Antibody Fv variants against a DUF465 domain-containing protein

The target was the DUF465 domain-containing protein of Cohaesibacter gelatinilyticus.

Target sequence: MNVENEEEIRHQMAKLKIEHGDLDLAIQALEEKSAGNLLPIQRLKKKKLAIKDQIQRLENQLFPDIIA

Starting Fv, with heavy (HC) and light (LC) chains each numbered sequentially: VH: QVQLVQSGAEVKKPGASVKVSCKASGYTNIHQVATWVRQAPGQGLEWMGWIISLADVTNYAQRLQGRVTMTTDTSTSTAYMELRSLRSDDTAVYYCARAAKPYWYKNRLWLDPWGQGTLVTVSS VL: DIQMTQSPSSLSASVGDRVTITCRASQSISSYLNWYQQKPGKAPKLLISAASSLQSGVPSRFSGSGSGTDFTLTISSLQPDDFATYYCQQGYRVSITFGQGTKLEIK

Here is the predicted structure of the unmutated complex.
């Protein structure tokens, strides 16, 4: 893996980690503010999980020998 | 290097409104999450509220309910705070800051980075 | 709202002194306590997160400790650059609150 490709992967991971944190804050805010409207919270939790999966795939590109 | 740049100082009369802008330079999603904090001369920090546009959620300090509106503009990466019906005790430096909840840490919420501050003076 | 009470409100100290500032929360906030430094005319700067984690670039003479309701910021050997006002902030609830501040002045 060349240095430019690795830097782009790390940059994308950093952006995704920030978005994950923002979604986590949004979920906390809705949980503290609202009693009972679960649909918006569920949508955000699904998006947060999808971003976690994306981060995992990018990590696997940086460190591909962990599983095989 | 991420910076938050705020609009310039303002002088207002009682009863007027003020709208302070906070624009991100560099990589940050200020338009998605913004926090506003003010500091009256010689006083401590007072949390005013925050907006998370992702969830269409605002949370304002109880003392400011009905007088404050926080908005964001995604196209310009800018957050706004408007305070209406100004009084002399609203004289303060107004800061924007990004609320952060990092992926790897157990910490819940801190404020980093901060804007440079905007002095709003309310005098008759 | 979670009330944050700092002690002392102000403190005079000399270069080289060990300084301790405390912060008490009105209910348990686990370790979700942050410390900020603010110099005159400047925005606050995050020093310590999660009660004890030093931010990048913060000198090792700064340390934090505590959990639950009682927290401490310590400066082991005071330097001229450390004269400022220090604030604690709970990040446990989204309606964040600050302590009233501790002004650290040169003696």
């Amino acid at each position: 893996m060349n240095v430019e490709n690795e830097e782009e992967i790390r940059h994308q991971m950093a952006k995704l980690k920030i978005e994950h944190g923002d979604l986590d804050l949004a979920i906390q805010a809705l949980e503290e503010k609202s009693a009972g409207n679960l649909l918006p919270i569920q949508r955000l939790k699904k998006k947060k999980l999808a971003i976690k999966d994306q981060i995992q795939r990018l990590e696997n590109q940086l460190f591909p020998d962990i599983i095989a | 290097q991420v910076q938050l740049v705020q609009s310039g100082a303002e002088v207002k009369k009682p009863g007027a409104s003020v709208k302070v802008s906070c624009k991100a330079s560099g990589y940050t999603n200020i338009h998605q999450v913004a926090t506003w904090v003010r500091q009256a001369p010689g006083q401590g920090l007072e949390w005013m509220g925050w907006i998370i546009s992702l969830a269409d959620v605002t949370n304002y300090a109880q003392r400011l309910q009905g007088r404050v509106t926080m908005t964001t503009d995604t196209s310009t990466s800018t957050a706004y705070m408007e305070l209406r019906s100004l009084r002399s005790d609203d004289t303060a430096v107004y800061y924007c800051a990004r609320a952060a909840k990092p992926y790897w840490y157990k910490n819940r919420l801190w404020l980093d980075p901060w804007g440079q501050g905007t002095l709003v003076t309310v005098s008759s | 709202d979670i009330q944050m009470t700092q002690s002392p409100s102000s403190l005079s100290a000399s270069v080289g002194d060990r300084v301790t500032i405390t912060c008490r929360a009105s209910q348990s906030i686990s370790s979700y306590l942050n410390w900020y430094q603010q110099k005159p005319g400047k925005a606050p700067k995050l020093l310590i997160s999660a009660a004890s984690s030093l931010q990048s670039g913060v000198p090792s003479r700064f340390s934090g400790s505590g959990s639950g309701t009682d927290f401490t910021l310590t400066i082991s050997s005071l330097q001229p650059d450390d004269f400022a006002t220090y604030y604690c902030q709970q990040g446990y609830r989204v309606s964040i609150t600050f302590g009233q501040g501790t002004k650290l002045e040169i003696k």

All structures and binding effects described here were computed, not measured.

Variant 1 introduced HC I52E and V57G into the starting design, which served as the reference. HC Ile52 had rested against target Leu25 and Ala26, and HC Val57 against target Leu30. Carrying these mutations, the Fv was predicted to be a far weaker binder than the reference. No reliable pose emerged. Placing a charge against this nonpolar patch while removing a neighboring side chain probably undermined hydrophobic packing.

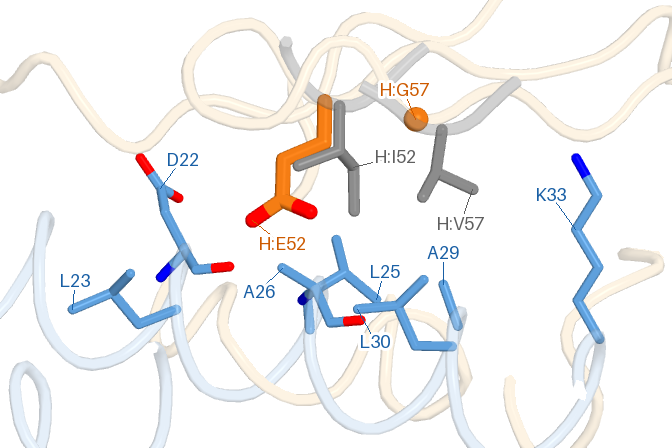
HC I52E and V57G overlaid on the reference pose near target Leu25, Ala26 and Leu30, with old side chains gray, new ones orange and target residues blue. Only one of the repeated predictions is pictured each time, with dashes for its possible hydrogen bonds; the description keeps to bonds found in a majority of the models.

Variant 2 combined HC L54F and K101H. HC Leu54 had touched target Leu23, while HC Lys101 contacted target Leu25, formed a salt bridge with Asp24 and hydrogen-bonded to Gln28. The pair was predicted to be neutral for binding and was not kept. HC Phe54 additionally reached target Asp22 and Ala26, and HC His101 kept the hydrogen bond without the salt bridge. That bridge was apparently dispensable, or offset by the added packing.

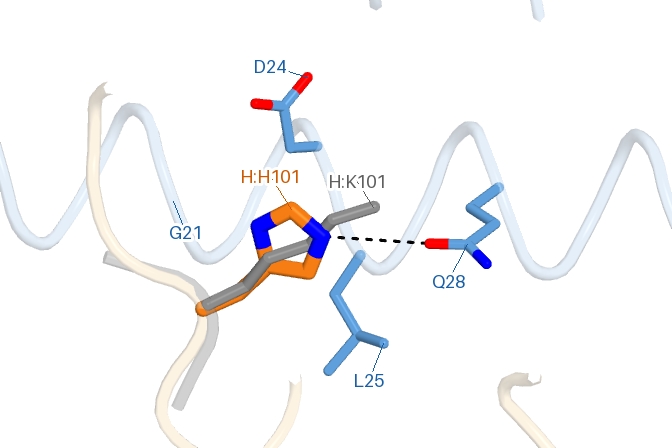
HC K101H with target Gly21, Asp24, Leu25 and Gln28.

Variant 3 carried HC V33Y, I52V, L54M and Y103F. The original residues had contacted, respectively, target Asp22; Leu25 and Ala26; Leu23; and Lys17, His20 and Ile55. The mutations likely left complex formation unaffected and were dropped. HC Tyr33 met target Leu25, HC Val52 lay against Asp22 and Ala26, and HC Met54 added Glu19 and Lys47. HC Phe103 retained its predecessor's partners, suggesting that the hydroxyl mattered little.

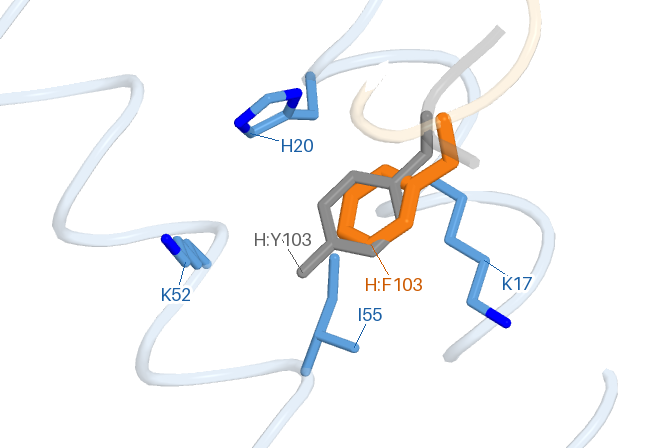
HC Y103F with target Lys17, His20, Lys52 and Ile55.

Variant 4 paired HC N29K with Y103H. HC Asn29 had grazed target Ile18 and Asp22, and HC Tyr103 had lain against target Lys17, His20 and Ile55. In the model, the variant performed on par with the reference, which was retained. Neither new residue held a stable contact, the pose shifted, and HC Arg98 lost its salt bridge to target Asp22. New contacts with target Asp22, Leu25 and Ala26 may have compensated.

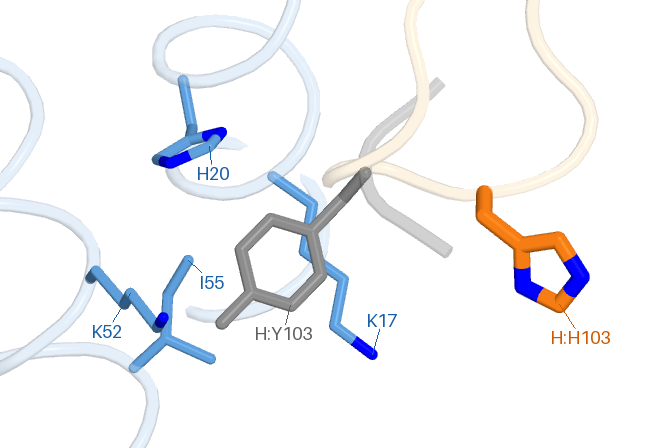
HC Y103H with target Lys17, His20, Lys52 and Ile55.

Variant 5 comprised LC R93S and V94T. Both original residues had touched target Glu32, and LC Val94 also contacted Gln28 and Ala29 and made a backbone hydrogen bond to Glu32. The mutations had no appreciable effect on predicted binding and were not adopted. Both new side chains hydrogen-bonded to target Glu32, and LC Thr94 also reached Leu25. Such bonds may gain little over hydration of a glutamate.

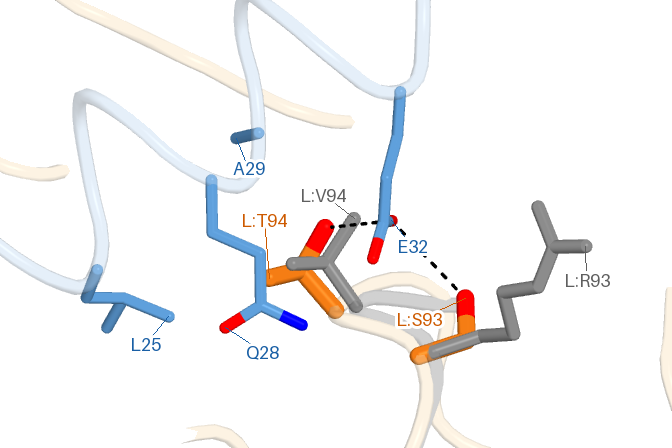
LC V94T and R93S with target Leu25, Gln28, Ala29 and Glu32.

Variant 6 contained HC I52P, L54E and R98W with LC R93N. HC Ile52 and Leu54 had covered target Leu23, Leu25 and Ala26, HC Arg98 had paired with target Asp22, and LC Arg93 had touched target Glu32. Predicted binding was severely impaired, and the variant was discarded. It could not be placed reliably on the target. A backbone-restricting proline, a charge facing leucine and a lost salt bridge were all plausible causes.

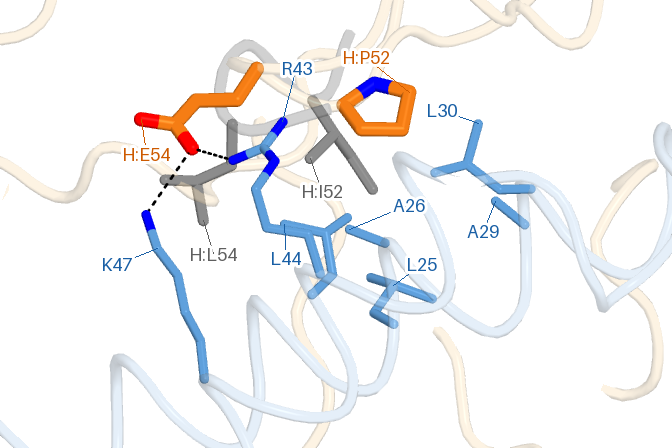
HC L54E and I52P with target Leu25, Ala26, Leu30, Leu44 and Lys47.

Variant 7 introduced LC R93N and V94Y, replacing the arginine beside target Glu32 and the valine against target Gln28, Ala29 and Glu32. This Fv was probably a weaker binder than the reference and was set aside. LC Asn93 only brushed target Glu32. LC Tyr94 reached target Leu25 and hydrogen-bonded to Gln28, but LC Tyr92 lost its backbone bond to that glutamine. The larger ring may have disturbed the loop's fit.

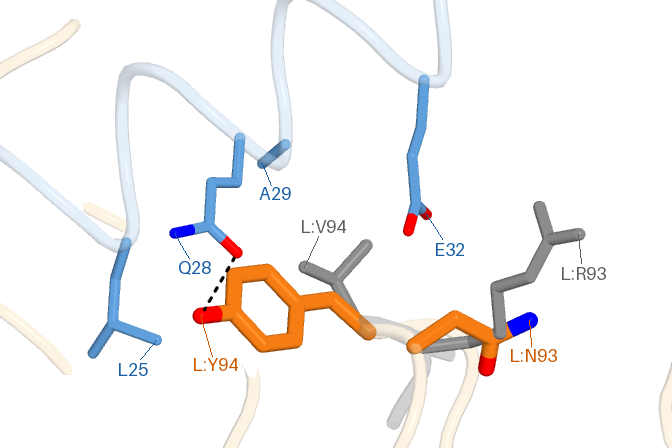
LC V94Y and R93N with target Leu25, Gln28, Ala29 and Glu32.

Variant 8 combined HC Q32S, Y103L and L109F with LC V94Y. HC Gln32 had skimmed target Asp22, HC Tyr103 had contacted target Lys17, His20 and Ile55, HC Leu109 had met target Leu25, and LC Val94 had faced target Gln28, Ala29 and Glu32. The set was computed to be unfavorable for binding and was dropped. HC Ser32 settled against target Asp22 and HC Phe109 kept Leu25, but HC Leu103 fell short of Ile55. With LC Tyr94, the LC Tyr92 bond again disappeared, suggesting a shared cause with variant 7.

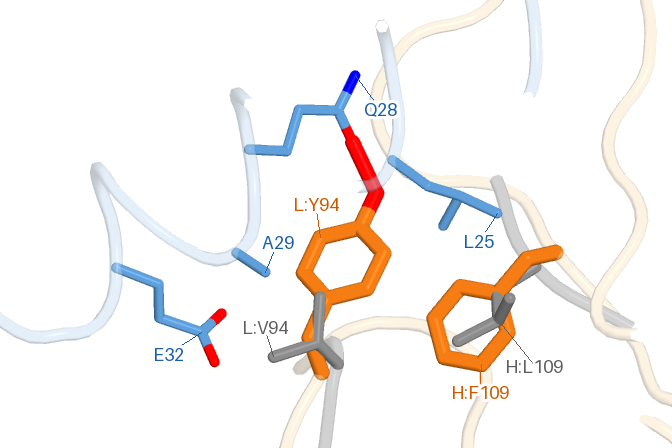
LC V94Y and HC L109F with target Leu25, Gln28, Ala29 and Glu32.

Variant 9 carried HC T28D and V33S. HC Thr28 had made no lasting contact, and HC Val33 had rested against target Asp22. The pair likely favored complex formation, and this variant became the reference. HC Ser33 hydrogen-bonded to target Asp22, while HC Asp28 lay loosely near target His11, Lys15 and Ile18. HC Ile52, Leu54 and Val57 gained target Asp22, Lys47 and Ala26, respectively, although HC Thr58 lost its backbone bond to target Lys33. A hydroxyl probably suited the carboxylate better than valine had, but neither mutation was tested alone.

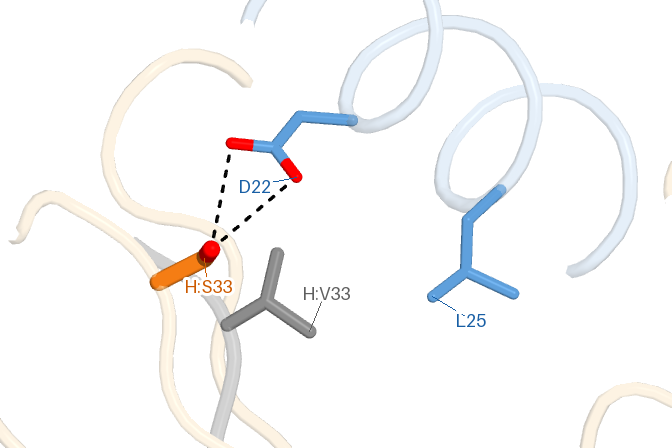
HC V33S with target Asp22 and Leu25.

Variant 10 added HC I52H and LC R93E to the new reference, in which HC Ile52 contacted target Asp22, Leu25 and Ala26, and LC Arg93 grazed target Gln28 and Glu32. The variant was predicted to perform far worse than the reference and was rejected. HC His52 lost target Leu25, and HC Leu54 lost Glu19, Leu23 and Lys47. LC Glu93 sat close to target Glu32, so charge repulsion probably compounded the poorer packing.

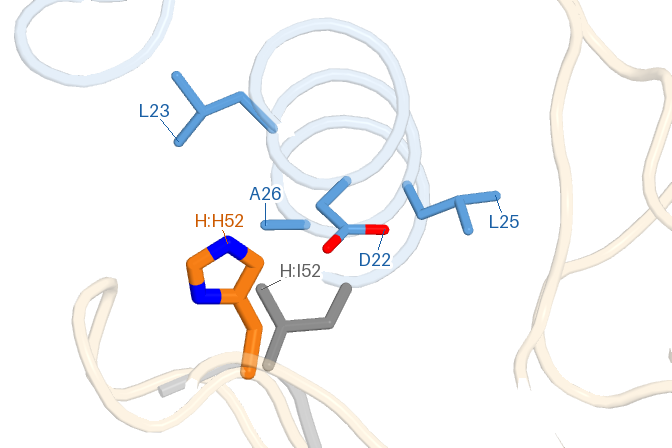
HC I52H with target Asp22, Leu23, Leu25 and Ala26.

Variant 11 comprised HC Y27V, W50F and K101G with LC V94Q. The original residues had touched, respectively, target His11; Leu25 and Ala29; Gly21, Asp24 and Leu25; and Leu25, Gln28, Ala29 and Glu32. The mutations weakened predicted binding and were not kept. HC Phe50 preserved its contacts, but HC Val27 and Gly101 held none, which probably reduced the buried surface. Like tyrosine before it, LC Gln94 bonded to target Gln28 while LC Tyr92 ceased to.

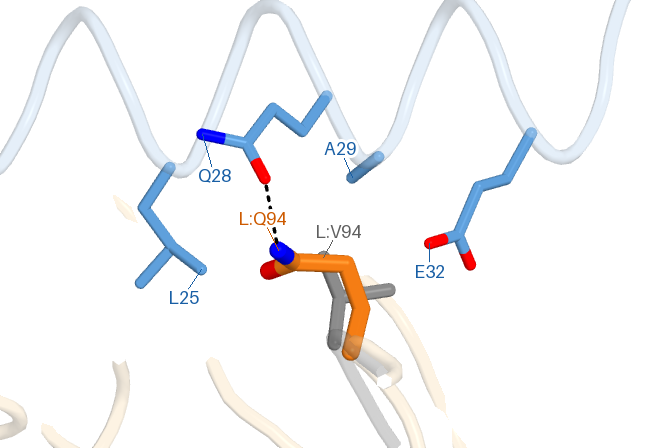
LC V94Q with target Leu25, Gln28, Ala29 and Glu32.

Variant 12 contained HC D28E, I30V, I52H and Y103W. HC Asp28 and Ile30 had lain near target Lys15, HC Ile52 against target Asp22, Leu25 and Ala26, and HC Tyr103 against target Lys17, His20, Lys52 and Ile55. Modelled binding was impaired, and the reference stood. HC Glu28 drew closer to target Lys15, HC Val30 loosened from it, and HC Trp103 kept the same partners. The losses at HC His52 and Leu54 repeated those of variant 10, suggesting that histidine unseated this loop.

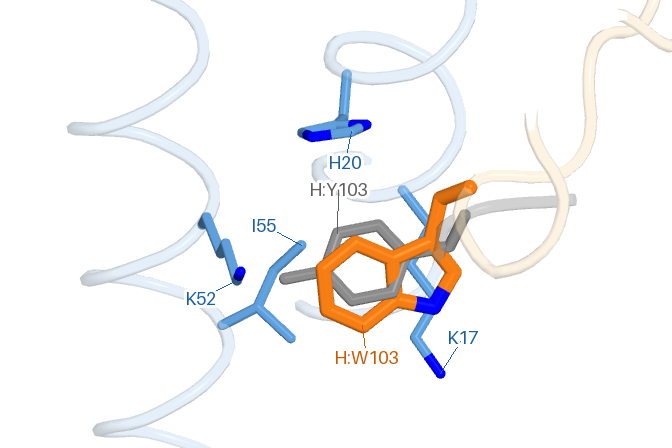
HC Y103W with target Lys17, His20, Lys52 and Ile55.

Variant 13 paired HC L109I with LC R93H. HC Leu109 had contacted target Leu25, and LC Arg93 had lightly touched target Gln28 and Glu32. The resulting Fv probably bound no differently from the reference and was not retained. HC Ile109 kept target Leu25, as might be expected of a conservative exchange. LC His93 hydrogen-bonded to target Glu32, perhaps balancing the loss of the bond between LC Tyr92 and target Gln28.

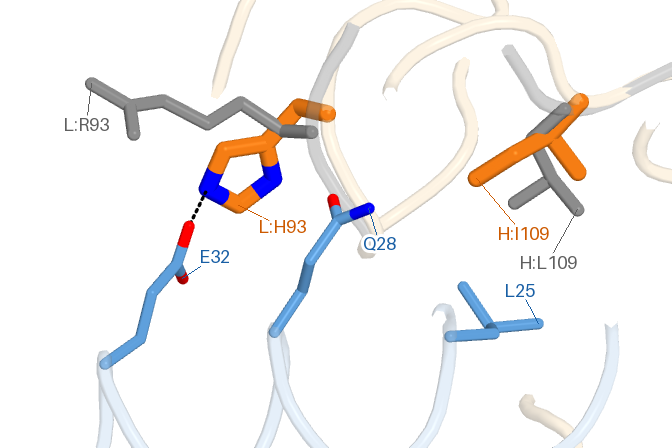
LC R93H and HC L109I with target Leu25, Gln28 and Glu32.

Variant 14 introduced HC N107M and LC Y92N. HC Asn107 had brushed target Gln28, to which LC Tyr92 made its backbone hydrogen bond. The pair was predicted to be neutral for binding and was dropped. HC Met107 lay against target Leu25 and Gln28, whereas LC Asn92 made no persistent contact. Added nonpolar packing may have offset the missing bond.

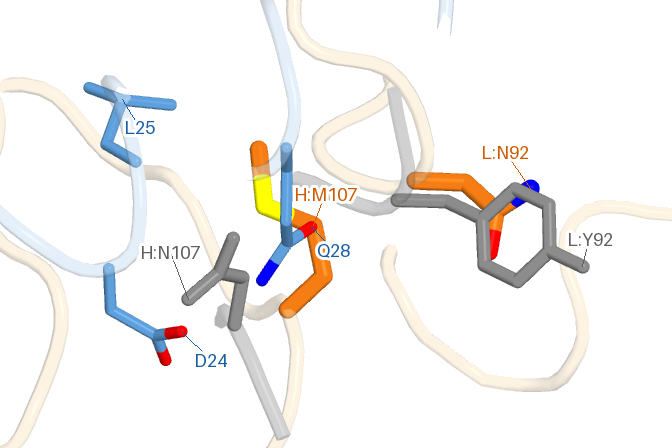
HC N107M and LC Y92N with target Asp24, Leu25 and Gln28.

Variant 15 carried HC L54I and LC R93S. HC Leu54 had contacted target Glu19, Leu23 and Lys47, and LC Arg93 had made glancing contact with target Gln28 and Glu32. Complex formation was likely unaffected, and the reference remained. HC Ile54 kept the same partners, and LC Ser93 only skimmed target Glu32. HC position 54 thus appeared to accept varied hydrophobic shapes.

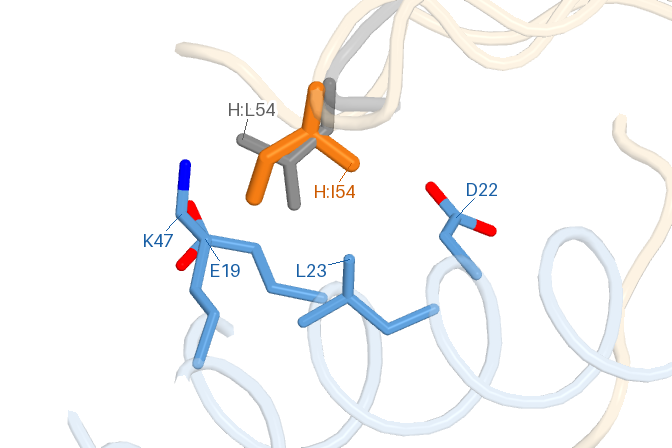
HC L54I with target Glu19, Asp22, Leu23 and Lys47.

Variant 16 combined HC N29S, A100Q and K101V with LC V94T. HC Asn29 and Ala100 had lacked stable contacts, HC Lys101 had touched target Gly21, Asp24 and Leu25, and LC Val94 had faced target Leu25, Gln28, Ala29 and Glu32. The variant was predicted to perform better than the reference and replaced it. HC Ser29 and Gln100 remained unengaged, HC Val101 covered target Gly21 and Leu25, and LC Thr94 gained side-chain and backbone hydrogen bonds to target Glu32. HC Leu54 and Thr58 formed backbone bonds to target Lys47 and Lys33, although HC Ser33 lost its bond and HC Lys106 approached the like-charged target Lys48. Valine may have suited the nonpolar surface, but no mutation could be credited alone, and LC V94T had brought no evident gain in variant 5.

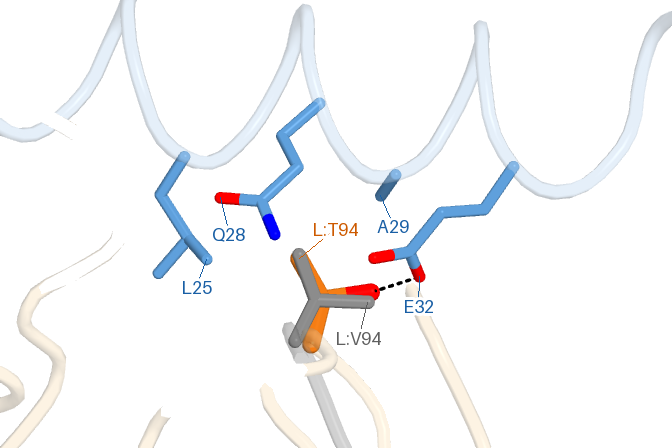
LC V94T with target Leu25, Gln28, Ala29 and Glu32.

Variant 16 was the best design overall, carrying HC T28D, N29S, V33S, A100Q and K101V with LC V94T. It was predicted to bind far better than the starting Fv, with moderate confidence in the modelled interface.

Final sequence: VH: QVQLVQSGAEVKKPGASVKVSCKASGYDSIHQSATWVRQAPGQGLEWMGWIISLADVTNYAQRLQGRVTMTTDTSTSTAYMELRSLRSDDTAVYYCARAQVPYWYKNRLWLDPWGQGTLVTVSS VL: DIQMTQSPSSLSASVGDRVTITCRASQSISSYLNWYQQKPGKAPKLLISAASSLQSGVPSRFSGSGSGTDFTLTISSLQPDDFATYYCQQGYRTSITFGQGTKLEIK

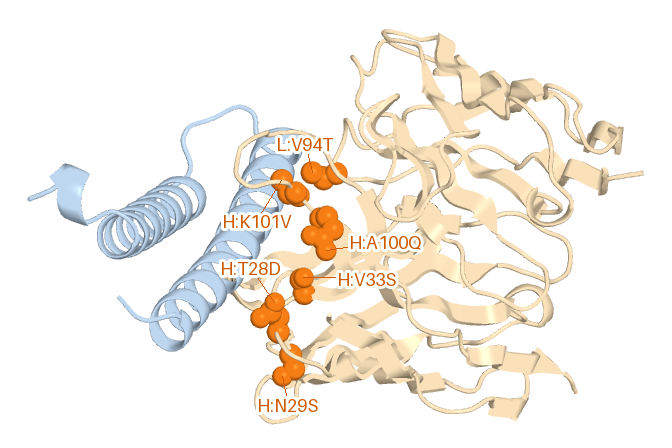
The final complex, with the target pale blue, the Fv pale orange and side chains differing from the start as orange spheres.

Overall, the predictions favored nonpolar coverage of the helical target surface around Leu23, Leu25, Ala26, Ala29 and Leu30, supplied by HC Trp50, Ile52, Leu54, Val57, Val101 and Leu109. HC position 52 appeared to need a branched aliphatic residue, whereas 54 tolerated several hydrophobic ones. HC Tyr103 covered target Lys17, His20 and Ile55, although phenylalanine and even histidine appeared tolerable. At the polar margins, the favored designs had serine at HC 33, near target Asp22, and compact valine or threonine at LC 94, beside target Glu32. Subject to the caveat that mutations were always tested in groups, the predictions argued against glutamate, proline or histidine at HC 52, glutamate at HC 54 or LC 93, glycine at HC 57 or 101, and tyrosine or glutamine at LC 94.